Biochemist: The target is a DUF6973 domain-containing protein from Flavobacteriaceae, perhaps just one domain of it, and the binder is a 64-residue minibinder.

Target sequence: MQHLPFILPTYRATKSCMIVSTANFGRAHYKNGPANAFRHAYWNYAIAKACEKYSTNTKKIVSWTKDITDWHEFAFPNRELAKVMDCHNNLVGLVTYQEQSFSTSEEAINYFLELAENSVKIKHSNETKNLKYSLVHITASDER

Starting binder: MTRRERRRMLRRIGARYLRAMIRIFHTQRYGPGSTSSDHLSLEEILNDPEELEIELEKFVDALE

Structure prediction before any mutation:
């Protein structure tokens, strides 16, 4: 019952994340490249930040954010490597929320834009193992 | 309130939000108006009672 207040901020953060992602990347964030990596990481950060209006319990916020973004990844499937990419980038966003302090949302966005620019291309699921602080992608920005 | 009664209430509340969450998450994953042989369209999901029941159970698990 502790997560009911988080539904509305999650919905709003998801909408805002799509707006921010489209403003920076057009439609490229719907593919499996660095722009998609940005969207997933920023999305998790944005959900968690939005939930702070309704709770001061950081562990509860992180638990909710992980549960709801996991639900998204399992409810709307993609090929296996893309799902591994998405779950990894979700986790990077959550780690950033827990470990970094930004004065503004613009600072957070710029941080994730730089991570996306330096995103690591992977070909196999086991390549995410040592990339706790790096985003990953599977396709070049000009293919899907 | 028993655990069973609490879960029944969460299912009722969750069902109110489920379709809206499906719409925005589907759009986020696949883009607005997406159709493809690789996934169900938004309309196909929203009109499939068995799929909705599966997703409601997962959503309620997150609410608990």
């Amino acid at each position: 019952m502790q997560h009911l207040p988080f539904i509305l901020p999650t919905y709003r953060a998801t909408k805002s994340c799509m707006i921010v992602s489209t403003a920076n990347f057009g439609r490229a964030h719907y593919k499996n490249g660095p722009a998609n990596a940005f969207r997933h990481a920023y999305w998790n950060y944005a959900i968690a930040k939005a939930c702070e209006k309704y709770s001061t319990n950081t562990k509860k916020i992180v638990s909710w954010t992980k549960d709801i973004t996991d639900w998204h990844e399992f409810a709307f499937p993609n090929r296996e490597l893309a799902k591994v990419m998405d779950c990894h980038n979700n986790l990077v966003g959550l780690v950033t929320y827990q470990e970094q302090s930004f004065s503004t949302s613009e600072e957070a966005i710029n941080y994730f834009l730089e991570l996306a620019e330096n995103s690591v291309k992977i070909k196999h699921s086991n390549e995410t193992k040592n990339l706790k602080y790096s985003l990953v992608h599977i396709t070049a920005s000009d293919e899907r | 309130m028993t655990r069973r009664e609490r879960r029944r209430m969460l299912r009722r509340i969750g069902a109110r939000y489920l379709r809206a969450m499906i719409r925005i998450f589907h759009t986020q994953r696949y883009g607005p108006g997406s159709t493809s042989s690789d996934h169900l369209s938004l309309e196909e999901i929203l009109n499939d009672p068995e799929e909705l029941e599966i997703e409601l159970e997962k959503f309620v698990d997150a609410l608990e």

What is the site like?

Structural biologist: It is mostly helical, with aromatic target residues such as Tyr11, Trp43, Trp71 and Phe76, faced mainly by the binder's first and third helices. All structures and outcomes here are computed, and none has been checked by experiment.

Biochemist: What does Leu56Val do to the binder?

Structural biologist: Predicted affinity falls sharply, and no reliable complex emerges. Leu56, in the third helix, has no consistent target contact, so the interface offers no explanation. Valine may support the helix less well.

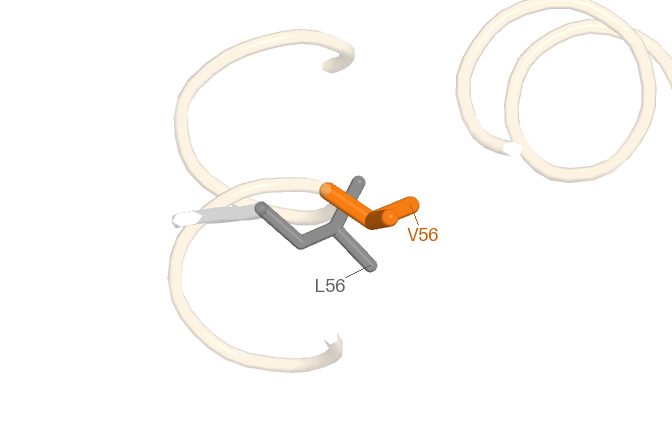
Leu56Val, with no target residue near enough to draw; close-ups show old side chains in gray, new ones in orange and target residues in blue. Only one of the repeated predictions is pictured each time, with dashes for its possible hydrogen bonds; a bond that most other predictions lack is treated as absent in the text.

Biochemist: And Phe25Asn, in the first helix?

Structural biologist: It ranks far lower, with an uncertain placement. Phe25 nestles among the target's Thr14, Trp43, Ile68, Trp71, His72 and Phe76. A small polar amide probably cannot fill that largely aromatic pocket.

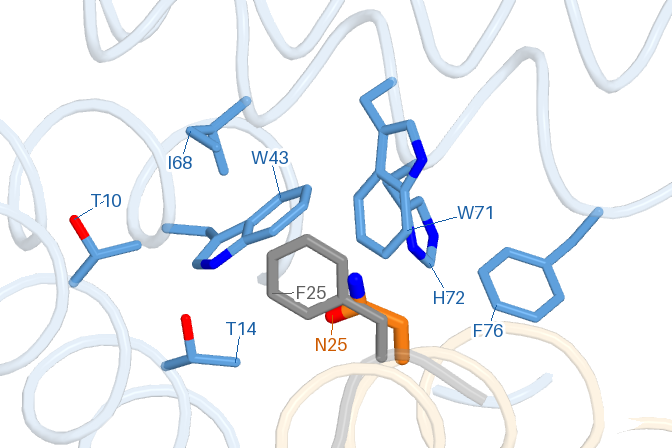
Phe25Asn amid target residues including Trp43, Trp71 and Phe76.

Biochemist: What about Phe25Gln?

Structural biologist: Predicted affinity again decreases greatly, with no dependable binding mode. Extra length does not rescue the amide, suggesting the pocket needs the ring's broad nonpolar surface.

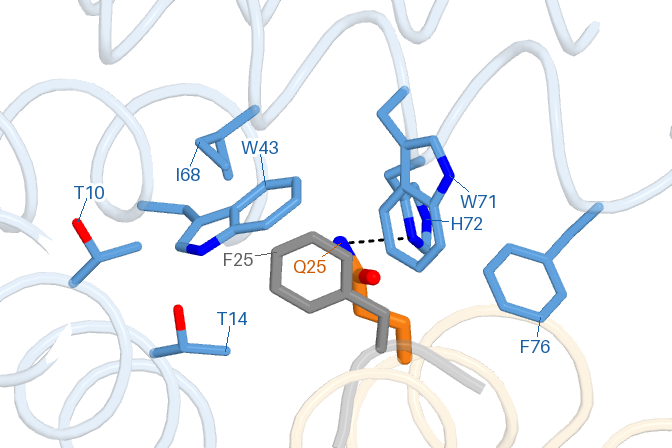
Phe25Gln with the target's Trp43, Trp71, His72 and Phe76.

Biochemist: How does Leu18Val fare?

Structural biologist: Predicted affinity is much lower. Leu18 rests against the target's Trp71, whereas valine, apparently too short, finds no lasting partner. The binder's Ile22 also loses Trp71.

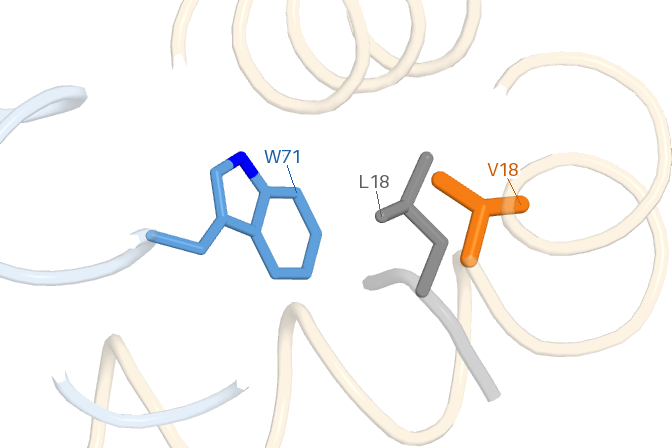
Leu18Val beside the target's Trp71.

Biochemist: What happens with Glu55Asp, in the third helix?

Structural biologist: It is predicted to impair binding severely, and the docking becomes uncertain. Glu55 hydrogen-bonds to the target's Trp71 and touches Ala75. Aspartate keeps the charge on a shorter nonpolar stem, which may suit those hydrophobic neighbours poorly.

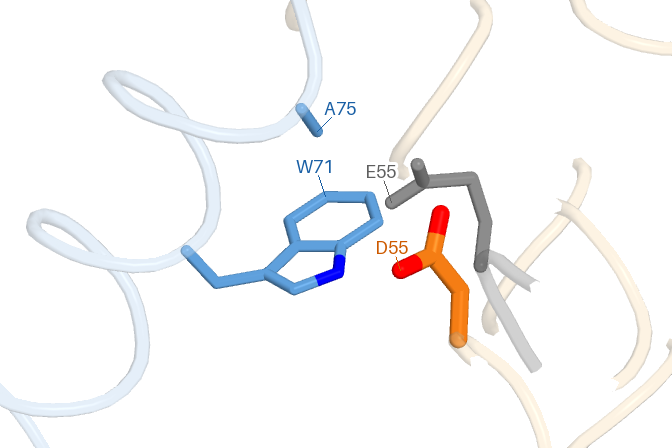
Glu55Asp near the target's Trp71 and Ala75.

Biochemist: And Ile24Glu?

Structural biologist: Predicted affinity drops steeply, leaving no trustworthy pose. Ile24 lies against the target's Tyr11, Thr14, Lys15 and Met18. Even with a lysine nearby, partly burying a carboxylate is probably costly.

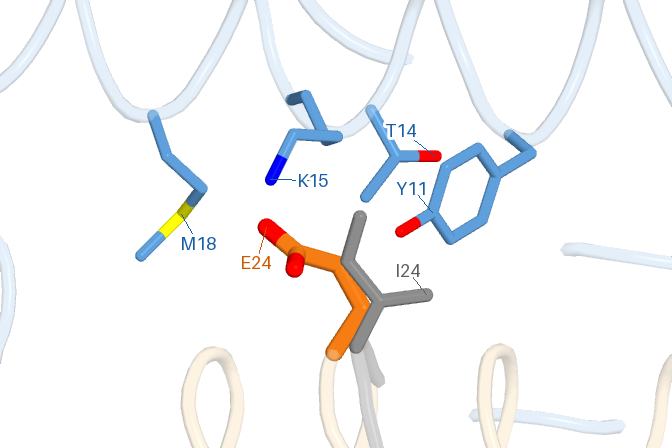
Ile24Glu facing the target's Tyr11, Thr14, Lys15 and Met18.

Biochemist: What about Glu64Pro, at the binder's C-terminus?

Structural biologist: The variant ranks far lower and has no well-defined position on the target. Glu64 only grazes the target's Gln2 and His3, which hardly explains it. Proline might distort the end of the preceding helix.

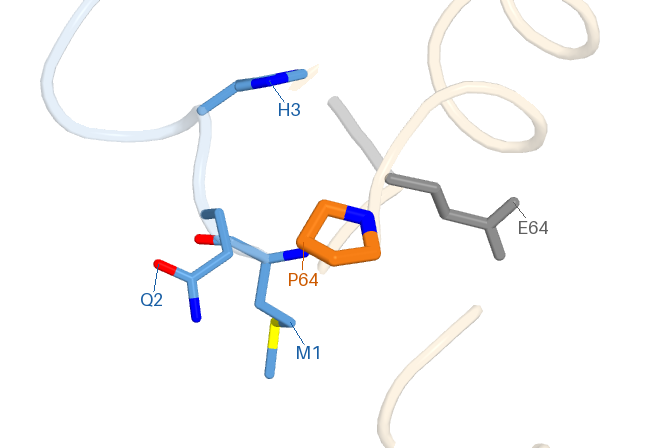
Glu64Pro laid onto the earlier design's pose, near the target's Met1, Gln2 and His3.

Biochemist: And next door, Leu63Phe?

Structural biologist: Predicted affinity decreases. Leu63 touches the target's Leu4, Ile7 and Trp64. Phenylalanine keeps Trp64 but turns to Asp67 and Ile68, while the binder's Arg6 and Leu10 lose the target's Met1. The ring may be too bulky for leucine's niche.

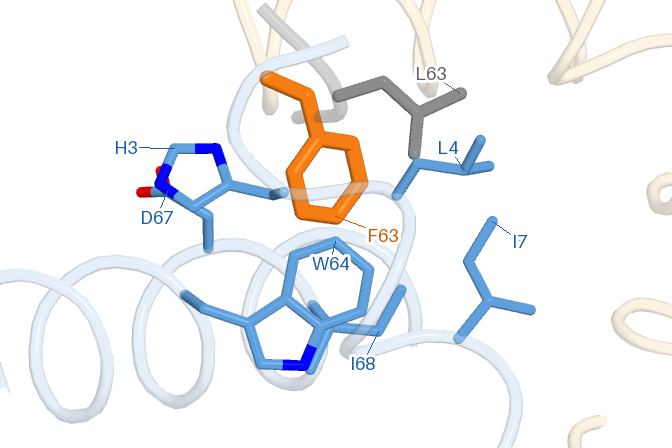
Leu63Phe with the target's Leu4, Ile7, Trp64, Asp67 and Ile68.

Biochemist: How does Ile24Leu compare with the parent sequence?

Structural biologist: Its predicted affinity is far lower. Leucine meets the same target residues as isoleucine, and although the binder's Glu55 loses the target's Ala75, the contacts do not account for so large a drop.

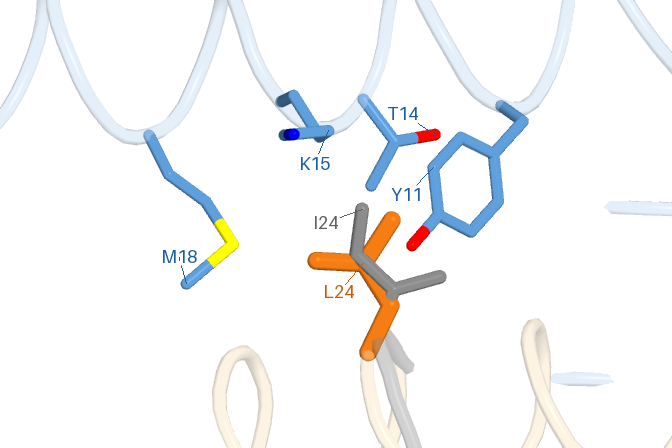
Ile24Leu against the target's Tyr11, Thr14, Lys15 and Met18.

Biochemist: What does Met21Trp do, in the first helix?

Structural biologist: It ranks lower. Met21 contacts the target's Tyr11 and Trp71. Tryptophan gives up Tyr11 and reaches Ile7, Thr10 and Ile68, but the binder's Leu18 and Ile22 lose Trp71, and Ile22 also loses Phe76. The wide indole seems to displace its neighbours.

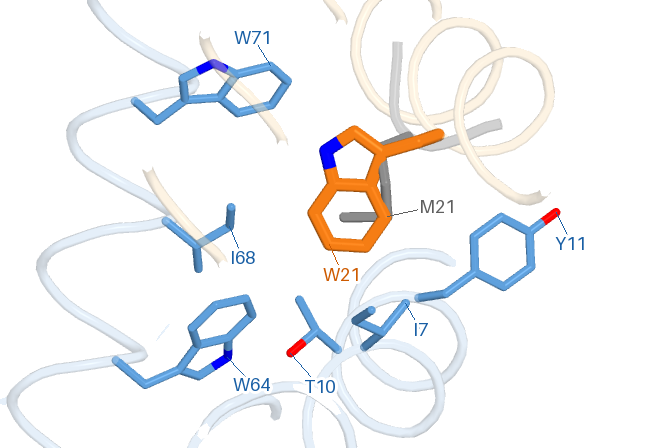
Met21Trp among target residues including Ile7, Tyr11 and Trp71.

Biochemist: And Leu63Ile?

Structural biologist: Predicted affinity is essentially unchanged. Isoleucine keeps the target's Leu4 and Ile7 but loses Trp64, so an aliphatic group of this size seems sufficient. The parent sequence is still the starting binder.

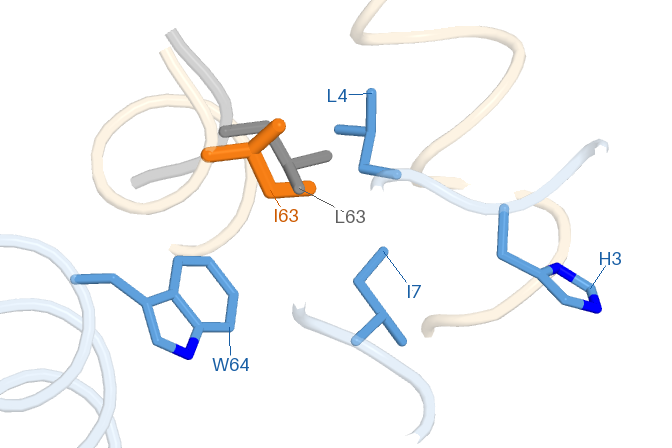
Leu63Ile near the target's Leu4, Ile7 and Trp64.

Biochemist: What about Glu55Gln?

Structural biologist: Predicted affinity rises. Glutamine keeps the hydrogen bond to the target's Trp71, though not the Ala75 contact, and the binder's Ala62 gains the target's Ile68. A neutral group is probably easier to place against this hydrophobic patch. This becomes the parent sequence.

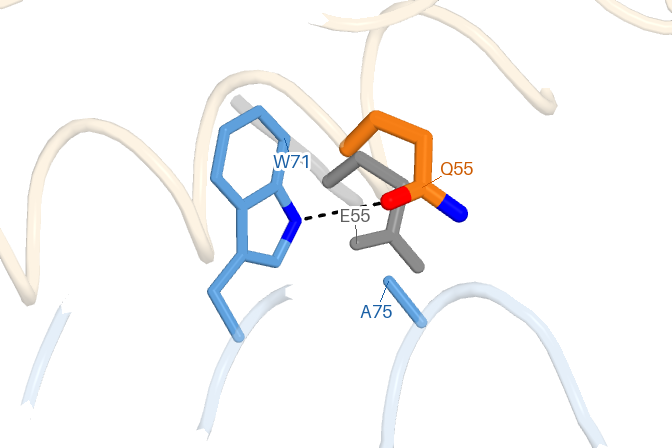
Glu55Gln beside the target's Trp71 and Ala75.

Biochemist: How does Leu63Phe behave on that background?

Structural biologist: Predicted affinity falls a long way. The ring again trades the target's Leu4 and Ile7 for Asp67 and Ile68. Further off, the binder's Arg29 and Tyr30 lose interactions with the target's Phe76, so the extra bulk may shift the whole binder.

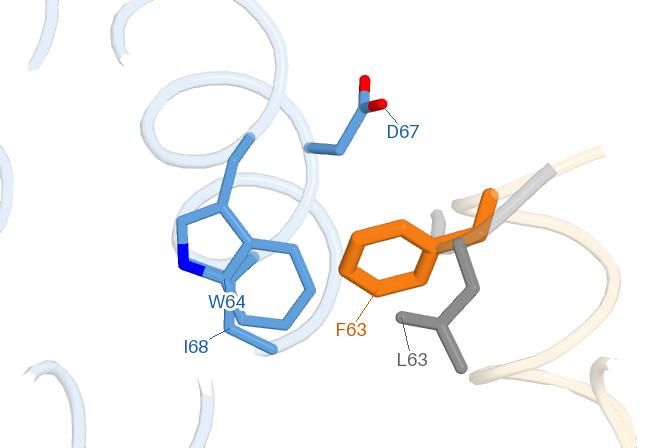
Leu63Phe with the old binder laid onto the new pose, beside the target's Trp64, Asp67 and Ile68.

Biochemist: And Met21Tyr?

Structural biologist: It is predicted to improve binding. Tyrosine retains the target's Tyr11 and Trp71, adds Ile7, Thr10 and Ile68, and hydrogen-bonds to the Ile7 backbone. Some contacts elsewhere go, including binder Phe59 with Ile7. The ring appears to fit better than tryptophan's, with the hydroxyl as an anchor. The parent sequence now carries Met21Tyr/Glu55Gln.

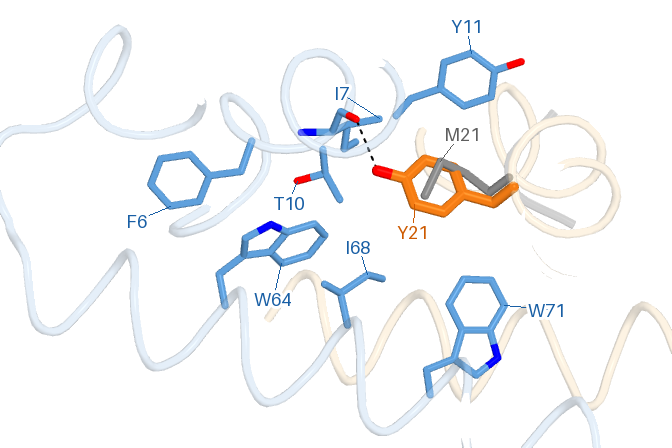
Met21Tyr among target residues including Ile7, Thr10, Tyr11 and Trp71.

Biochemist: What happens with the adjacent Ile22Ser?

Structural biologist: Predicted affinity is much lower, and the complex cannot be placed with confidence. Ile22 leans on the target's Phe76, and small, polar serine presumably cannot cover that ring.

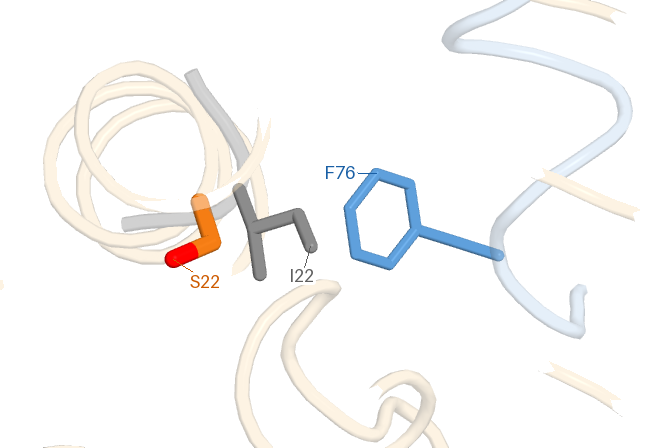
Ile22Ser next to the target's Phe76.

Biochemist: And Ile24Leu, with Tyr21 present?

Structural biologist: It ranks about level and is not kept. Leucine holds the target's Tyr11 and Thr14 but loses Lys15, while the binder's Tyr21 gains a hydrogen bond to the Tyr11 backbone. That might compensate; the cost of this mutation seems to depend on the surrounding sequence.

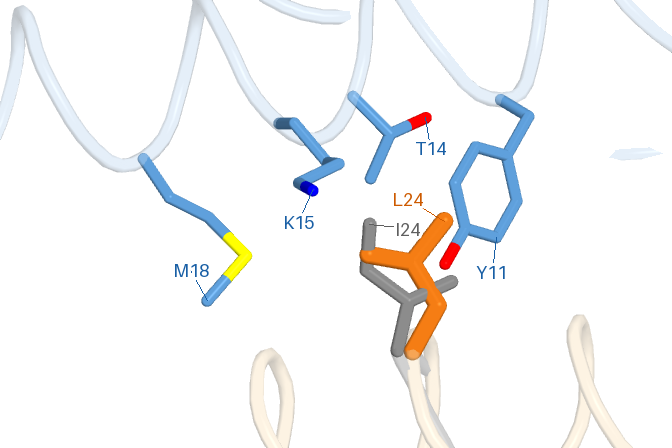
Ile24Leu with the target's Tyr11, Thr14, Lys15 and Met18.

Biochemist: What about Ile22Val?

Structural biologist: Predicted affinity holds steady. Valine still reaches the target's Phe76, so, considering serine, nonpolar character probably matters more than exact size. The parent sequence keeps Ile22.

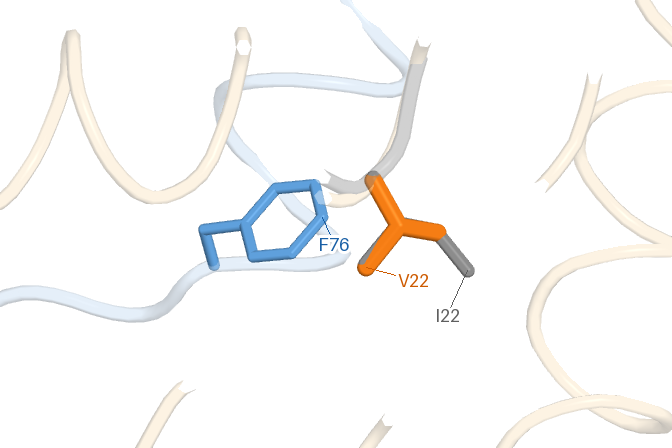
Ile22Val beside the target's Phe76.

Biochemist: And Gln55Leu?

Structural biologist: Predicted affinity increases, and the mutation is kept. Leucine's side chain cannot hydrogen-bond as glutamine's can, but a backbone hydrogen bond links it to the target's Trp71, and it settles against Phe74 and Ala75. The binder's Ile54 and Lys58 also gain Phe74, although Arg29 loses its salt bridge to the target's Asp86. Wider nonpolar packing plausibly outweighs that loss.

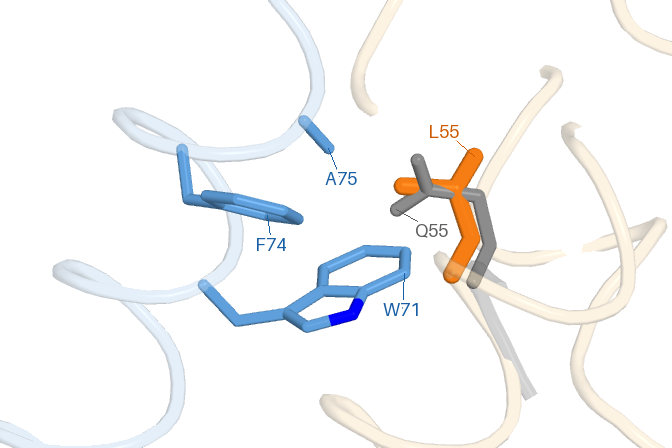
Gln55Leu with the target's Trp71, Phe74 and Ala75.

Biochemist: Which design comes out best overall?

Structural biologist: The one carrying Met21Tyr/Glu55Leu. It ranks far higher than the starting binder, and its interface is predicted with confidence.

Final binder: MTRRERRRMLRRIGARYLRAYIRIFHTQRYGPGSTSSDHLSLEEILNDPEELEILLEKFVDALE

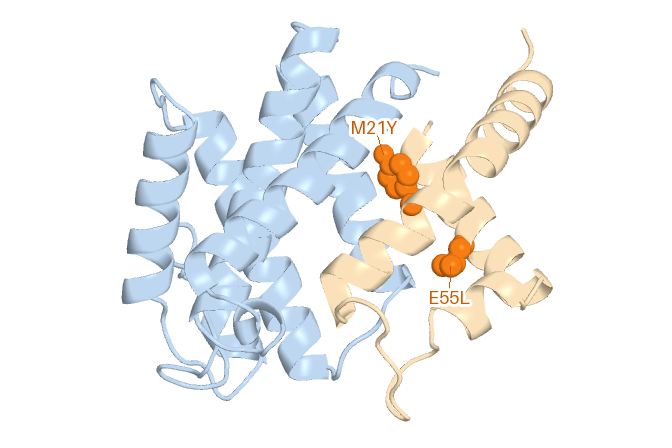
The whole final complex, with the target in pale blue, the binder in pale orange and the side chains of Met21Tyr/Glu55Leu as orange spheres.

Biochemist: So what does this target want from a binder?

Structural biologist: The predictions favor a largely hydrophobic face around the target's Trp71 and Phe76. On the binder's first helix, that means Phe25 in the aromatic pocket, Leu18 reaching Trp71, Tyr21 bonding to the Ile7 backbone, isoleucine or valine at 22, and preferably isoleucine at 24. On the third helix, they favor leucine at 55, against the target's Phe74 and Ala75, and leucine or isoleucine at 63.

They disfavor polar replacements at 22, 24 and 25, acids at 55, tryptophan at 21 and phenylalanine at 63. Valine at 18 or 56 and proline at 64 are also best avoided, even though positions 56 and 64 have little or no contact with the target.